# Mutating a nanobody against TsaB

The target is tRNA (adenosine(37)-N6)-threonylcarbamoyltransferase complex dimerization subunit type 1 TsaB, from Rhodospirillales.

Target sequence: MTATRDRRLILALDAAGATCSVALGITQDGDLSILASRKVDLRHGHAAILVPMVDEVMRAAGRALQDLDALAVGTGPGGFTGLRIALATARGFGLALDKPVIGITNFQAAAANLPPTGPAADAGDILVFIDSRREEPYVAHLAADLSLRAAPRFMNLAEIGDLIDTVRPGMVTGDGLALWPADWPEGTRAMPASADAEAILRLAADPAQRFAQQPTPLYLREPDVSVPKAI

Starting nanobody sequence: QVQLVETGGGLVQAGGSLRLSCAASGNISGLLLMGWFRQAPGKQRELVAAILSGGSPIYADSVKGRFTISRDNTKGSVYLQMNSLKPEDTAVYYCAAFLIEEDDELSLYWGRGTQVTVSS

Computed backbone of the complex, before any changes:
């Protein structure tokens, strides 16, 4: 049997947080190689830069968009405008190329950017705090393998305190971490991490698709502005 | 609001050439891609060729080396040069523009289509 292994060329996009990023990778039998990656700090203008960043990443890797096997995109939570632009871009390419789009939560992507801890026996659960641009963060409770322990939610400070006391996590992380006071339980490590396209790519490349979600926004809170009712 | 107008379809012998043109009017800010899709009877609509907003072309495997897409950024027109046409290329060809609108939503705009018929 000729050993031309199944391989997947995957393009990942993220613009829900403080950065806009694109990453291209190739998998072979579950092993991921990142071929090219770009990240910029940007608070606005996401639509104007995201497609040029895709072009740059594809060119740097010497690959064409029609050669993609899938797209991956952050589903949030995160900034309303950036999230929607990243999702629309990924879904637009998916429709045009007739390729699947894999959603990845920004909670799990942020946790995937944590450095390795010691032996797995020392690893505890992870609480991920994502900045809501308000006083209270979005919160997820993950197992050490990054699986969700419960549905993520918006939480006030009292709810967060109760959660920490109950879970006693090994790790607290995310870009919303600064919104929580620094009095962590004994044994809890506080280490900031943010989602980006490389983390989304790594999770989307999972052979068992354990992290795959619909490529639709994860809204945990109503927008501040009035919007017309959707039919 | 974007309107797309195609021209250039028709009947041609196998091995012949046609050139399709598509003119866009309206606001194309937020353009993701613009190009051509086709639909043969009993088949789903499929990509033929498109130009990304950054200028890179993409082609379906079935048309690589035979079709060339180009864009006149001054006029906002997209052209598809179709050479070495085969009976399998017979379809209705639709100009398309995919945009991310000011509400940050994906919008798909389609022309009315132009028939291309390639006879043996």
């Amino acid at each position: 049997m000729t050993a031309t292994r199944d391989r997947r060329l995957i393009l990942a996009l993220d613009a829900a947080g403080a950065t806009c990023s694109v990453a291209l990778g190739i998998t072979q039998d579950g092993d991921l190689s990142i071929l090219a990656s770009r990240k910029v700090d940007l608070r606005h203008g996401h639509a104007a830069i995201l497609v040029p960043m895709v072009d740059e990443v594809m060119r740097a890797a010497g690959r064409a968009l029609q050669d993609l096997d899938a797209l991956a995109v952050g589903t949030g939570p995160g900034g309303f405008t950036g999230l929607r632009i990243a999702l629309a871009t990924a879904r637009g390419f998916g429709l045009a190329l007739d390729k699947p789009v894999i959603g990845i939560t920004n909670f799990q992507a942020a946790a995937a950017n944590l450095p390795p801890t010691g032996p797995a026996a020392d690893a505890g659960d992870i609480l991920v705090f994502i900045d809501s641009r308000r006083e209270e963060p979005y919160v997820a409770h993950l197992a050490a393998d990054l699986s969700l322990r419960a549905a993520p939610r918006f939480m006030n400070l009292a709810e967060i305190g109760d959660l920490i006391d109950t879970v006693r996590p090994g790790m607290v992380t995310g870009d919303g971490l600064a919104l929580w006071p620094a009095d962590w339980p004994e044994g809890t490590r506080a280490m900031p991490a943010s989602a980006d396209a490389e983390a989304i790519l790594r999770l989307a490349a999972d052979p068992a698709q354990r992290f795959a979600q619909q490529p639709t926004p994860l809204y945990l809170r109503e927008p501040d502005v009035s919007v017309p009712k959707a039919i | 609001q974007v309107q797309l107008v195609e021209t250039g379809g028709g009947l041609v012998q196998a091995g012949g050439s046609l050139r399709l043109s598509c003119a866009a009017s309206g606001n194309i800010s937020g353009l993701l891609l613009m190009g051509w899709f086709r639909q043969a009877p009993g088949k789903q609509r499929e990509l033929v060729a498109a130009i990304l907003s950054g200028g890179s072309p993409i082609y379906a495997d079935s048309v690589k080396g035979r079709f060339t897409i180009s864009r006149d950024n001054t006029k906002g027109s997209v052209y598809l040069q179709m050479n070495s046409l085969k009976p399998e290329d017979t379809a209705v060809y639709y100009c398309a523009a995919f945009l991310i609108e000011e509400d940050d939503e994906l919008s798909l705009y389609w022309g009315r289509g132009t028939q291309v018929t390639v006879s043996s």

All structures here are computed, and each binding outcome is a prediction from a modelled interface, not a measurement.

## 1. Y59E

Y59E, in CDR2 of the starting nanobody, is predicted to leave binding about the same. The tyrosine only grazes target Q66, while the glutamate design has a backbone hydrogen bond to that residue. The added bond brings no evident benefit, so the starting sequence remains the working design.

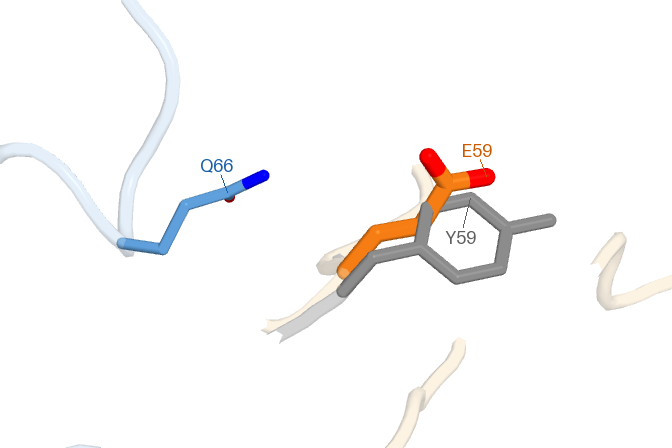
Y59E beside target Q66, with the old side chain in gray, the new one in orange and the target in blue. Throughout, dashed lines are the polar contacts of just the one model drawn; the description keeps to bonds found in a majority of the models.

## 2. I100L

With I100L in CDR3, the modelled interface deteriorates sharply. Binder I100 rests against I85, A88 and T89 on a target helix, whereas the leucine design cannot be placed reliably on the target. The two side chains match in size and are both hydrophobic, which suggests that the shape of isoleucine, branched next to the backbone, matters here. I100 stays.

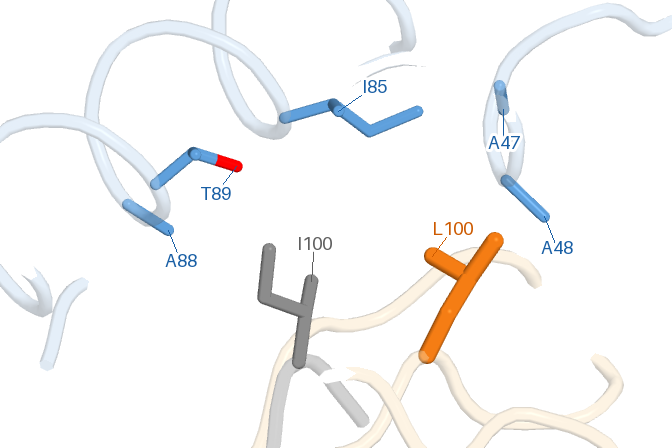
I100L with target A47, A48, I85, A88 and T89.

## 3. I100H

I100H is predicted to impair binding severely. The isoleucine's contacts with target I85, A88 and T89 give way to an uncertain binding mode, so no new contacts can be described. A flat, polar ring may be a poor substitute for a compact aliphatic group on this largely nonpolar patch. The mutation is dropped.

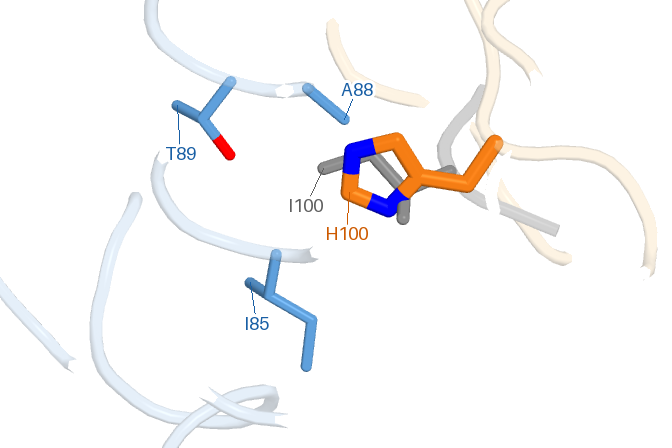
I100H alongside target I85, A88 and T89.

## 4. I100Y

The I100Y design is far inferior to the working design by the score. Again the model finds no dependable arrangement to replace the fit against target I85, A88 and T89. Tyrosine may be too bulky, but size alone cannot account for leucine; a need for isoleucine's particular shape would fit all three substitutions. The working design keeps I100.

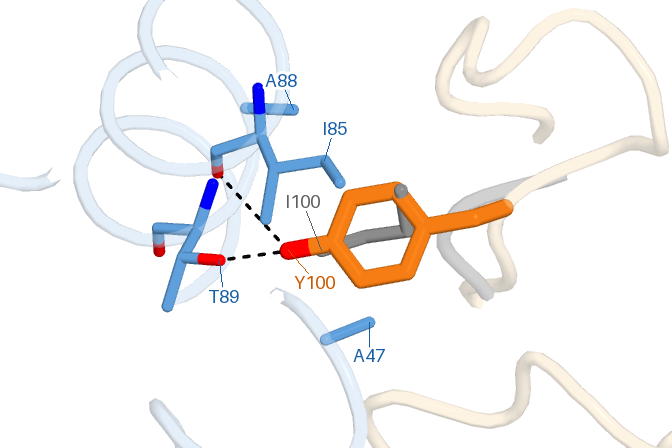
I100Y shown with target A47, I85, A88 and T89.

## 5. E105W

The modelled interaction gets much weaker with E105W, also in CDR3. Binder E105 lies against target R84 and forms a salt bridge with it. Tryptophan has no negative charge to offer and makes only marginal contact with the arginine. Loss of the ion pair is the likely cause, although the large ring may also be hard to accommodate. E105 is retained.

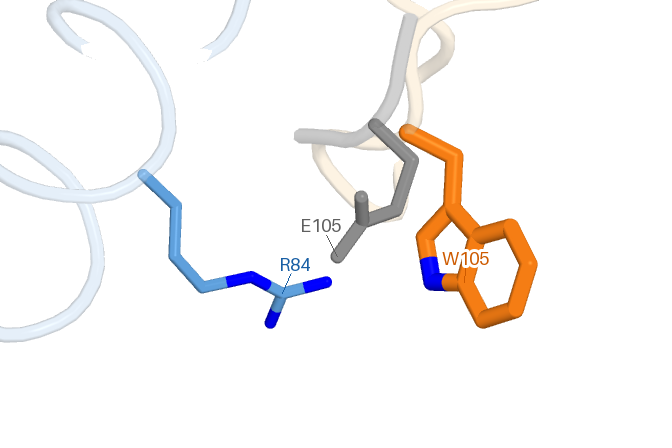
E105W next to target R84.

## 6. D104L

D104L is predicted to improve binding. The CDR3 aspartate contacts only target I85, while leucine reaches across F80, T81, R84 and I85. Elsewhere, binder L106 gains contact with target R91, binder I58 and I100 lose their respective contacts with target Q66 and I85, and binder D103 loses its backbone hydrogen bond to target R84.

The mutation both adds nonpolar contact and removes a carboxylate from beside a hydrophobic residue, where shedding water would be costly. Either could help, and this design alone cannot separate them. D104L enters the working design.

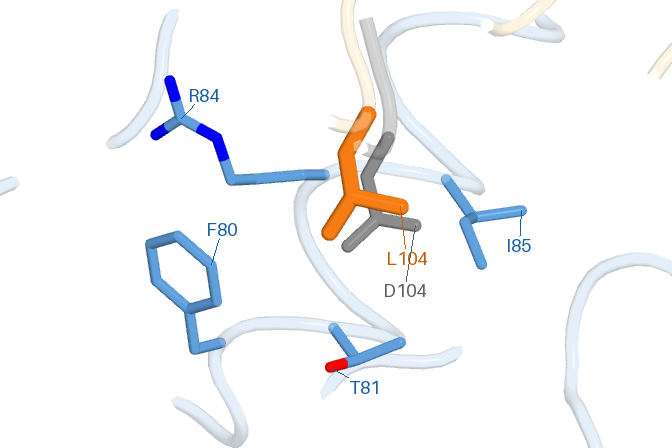
D104L among target F80, T81, R84 and I85.

## 7. L104H

Mutating the new leucine, L104H, leaves the modelled interaction about as strong as in the working design. Histidine keeps the contacts with target T81 and I85 but gives up F80 and R84, while binder I58 regains target Q66. Since a more polar residue with a smaller footprint does as well, leucine's broad contact seems dispensable. L104 is kept, as histidine offers no advantage.

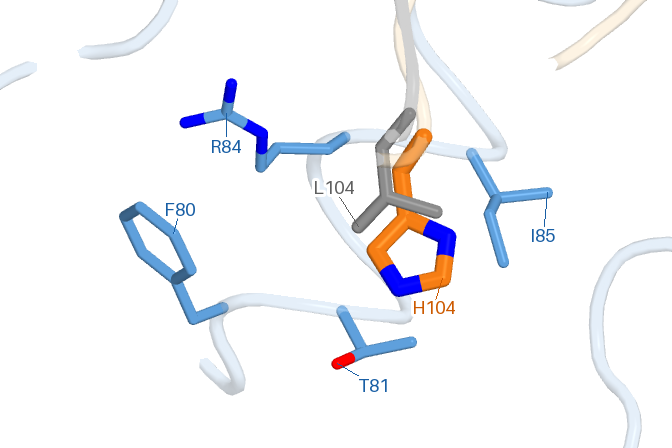
L104H with target F80, T81, R84 and I85.

## 8. L106V

L106V, in CDR3, is predicted to diminish binding greatly. Leucine sits against target R91 and G92, whereas the shorter valine meets A88 instead. The effect spreads: binder L32 loses target G92 and F93, and binder I100 loses target T89. Glycine leaves an open spot on a helix surface, and leucine's reach is probably needed to cover it and keep the neighbouring binder residues seated. The working design retains L106.

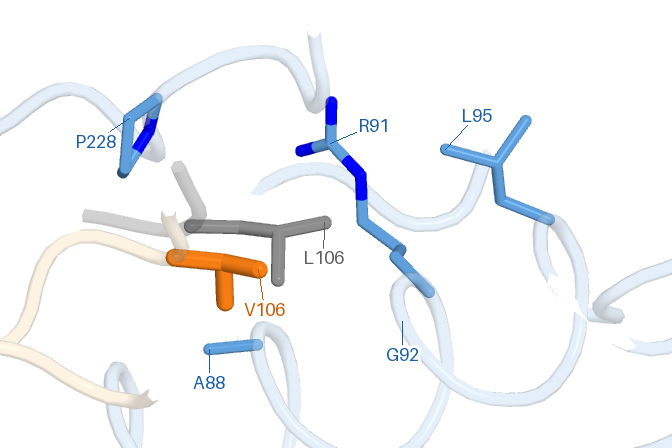
L106V amid target A88, R91, G92, L95 and P228.

## 9. G54S

The modelled interface improves with G54S in CDR2. Glycine makes only faint contact with target V51 and D55. Serine forms a hydrogen bond to D55, and nearby binder L52 gains contact with target V51. A small hydroxyl donor suits a carboxylate, so the new bond is a plausible source of the gain. G54S is carried forward together with D104L.

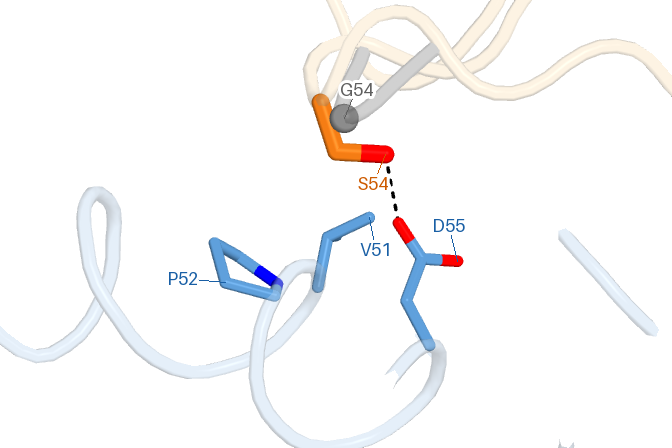
G54S near target V51, P52 and D55.

## 10. L104Y

By the score, L104Y is level with the updated working design. Tyrosine preserves the leucine's contacts with target F80, T81, R84 and I85 and extends to V227. There is evidently room in the model for a large ring, but covering more surface here does not appear to pay. Leucine stays.

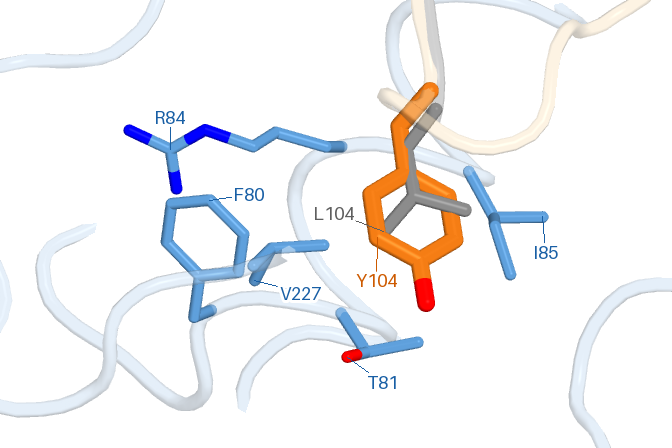
L104Y with target F80, T81, R84, I85 and V227.

## 11. L108I

L108I makes little difference to predicted binding. This CDR3 leucine leans on target L95, which isoleucine scarcely reaches. Meanwhile binder L33 picks up target A96 and binder I58 picks up target Q66. These gains may offset the loss, or the contact with L95 may contribute little in the first place. The mutation is not adopted.

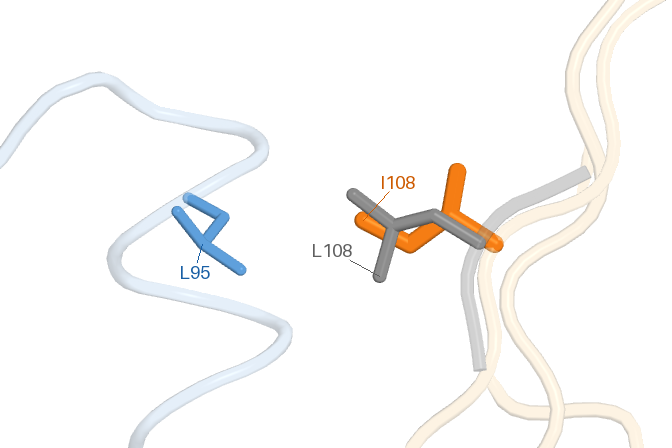
L108I beside target L95.

## 12. S53A

The modelled interface holds steady with S53A in CDR2. Serine and alanine both just brush target V51. The hydroxyl at this position has no hydrogen-bond partner on the target, which probably explains why removing it costs so little. The working design is unchanged.

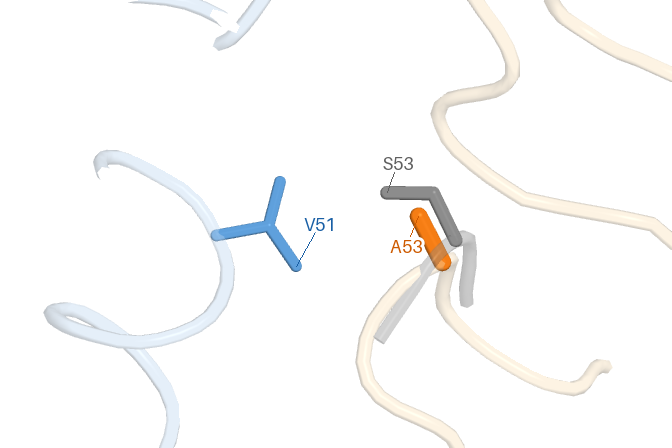
S53A next to target V51.

## 13. S54N

S54N is predicted neither to boost nor to diminish binding appreciably. Asparagine keeps the hydrogen bond to target D55 and adds contact with V51. Its tie with serine, which outperforms glycine, suggests that the useful feature is their shared ability to donate a hydrogen bond to the aspartate. S54 remains.

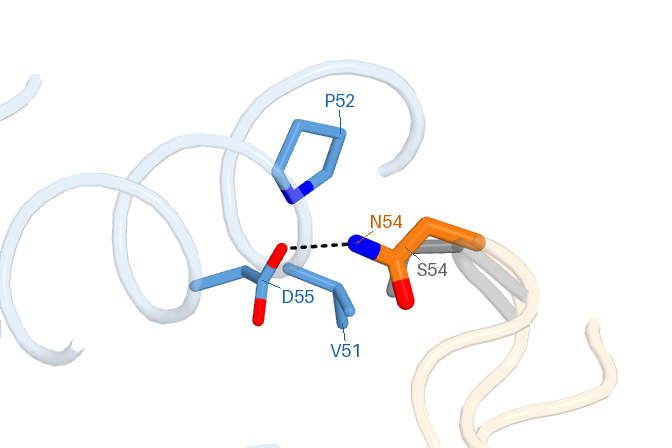
S54N with target V51, P52 and D55.

## 14. Y59D

With Y59D, the modelled interaction is essentially unchanged. In the current working design, binder Y59 already has a backbone hydrogen bond to target Q66, and aspartate preserves it. A bond made through the main chain need not depend on the side chain, consistent with the similar outcomes for tyrosine, glutamate and aspartate here. Y59 is kept.

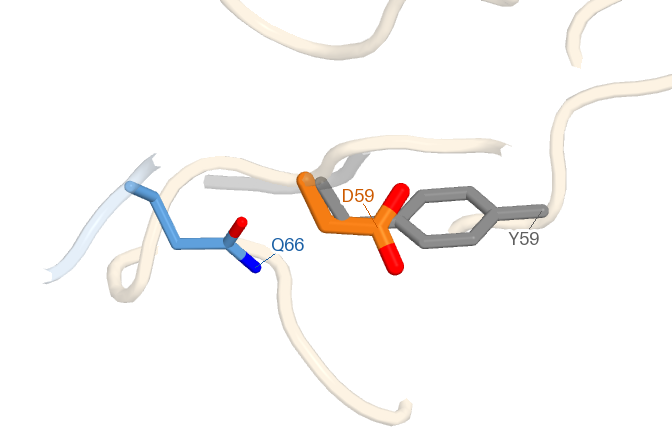
Y59D alongside target Q66.

## 15. L32A

L32A, in CDR1, makes the modelled interface deteriorate drastically. The leucine lies across target T89, G92 and F93, and with alanine the nanobody no longer has a trustworthy placement. A methyl group cannot span that stretch of helix, so the mutation probably removes a central hydrophobic anchor. L32 stays in the working design.

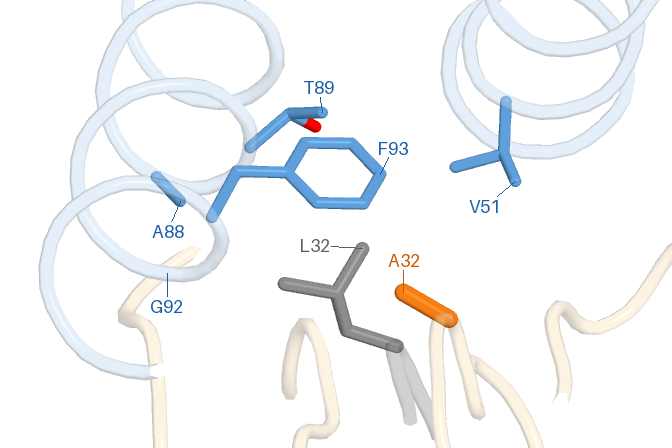
L32A among target V51, A88, T89, G92 and F93.

## 16. L104G

The L104G design is on a par with the working design by the score. Glycine gives up the leucine's close contact with target F80, T81, R84 and I85 and only skims R84 and A88, while binder D103 recovers its backbone hydrogen bond to target R84.

Leucine, histidine, tyrosine and glycine thus all perform comparably here. The simplest inference is that D104L helps mainly by removing the aspartate, although the recovered bond may partly compensate in the glycine design. L104 is retained.

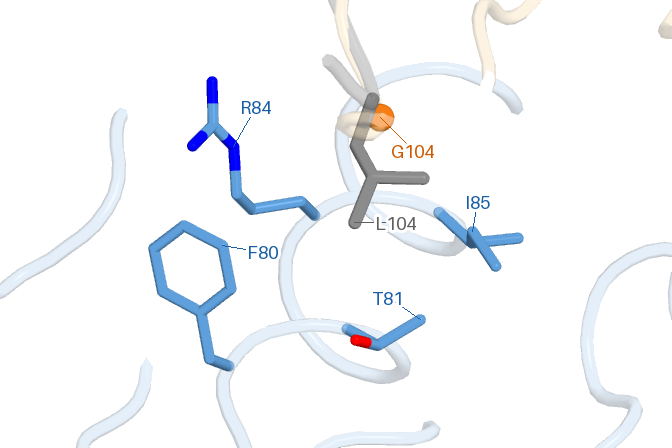
L104G shown with target F80, T81, R84 and I85.

## The final design

The best design overall carries D104L and G54S. It is predicted to bind far better than the starting nanobody, and its interface is modelled with confidence.

Final sequence: QVQLVETGGGLVQAGGSLRLSCAASGNISGLLLMGWFRQAPGKQRELVAAILSSGSPIYADSVKGRFTISRDNTKGSVYLQMNSLKPEDTAVYYCAAFLIEEDLELSLYWGRGTQVTVSS

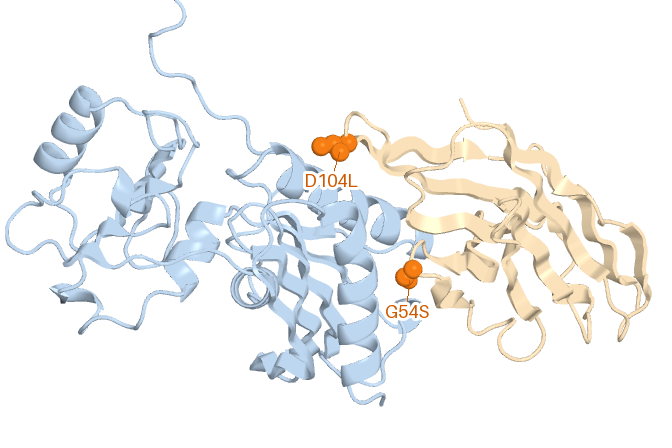
The final complex, with the target in pale blue, the nanobody in pale orange and the side chains from G54S and D104L as orange spheres.

## What this target wants from a binder

The predictions favor closely fitted aliphatic side chains against the target's helical surface from I85 to F93. Binder L32 covers target T89, G92 and F93, binder I100 meets target A88, and binder L106 rests on target R91 and G92. Around them, binder L33, F37, L52, I58, F98 and L108 extend the hydrophobic contact. Of these, only L108 is tested, and it tolerates isoleucine.

On either side of this core, the predictions favor matched polar partners: an acidic residue at binder position 105 for target R84, and a small hydrogen-bond donor, serine or asparagine, at binder position 54 for target D55. The case for E105 rests on one substitution in the starting design, and its salt bridge is not among the final model's contacts. That model also has binder S56 bonding to target D55 and binder D61 near the like-charged target D67, both untested.

Binder positions 53 and 59 accept the substitutions tried, and position 104 accepts anything tried except the original aspartate. The predictions argue against keeping that aspartate, shortening L32 or L106, trading E105 for tryptophan, or replacing I100, even with a residue as similar as leucine.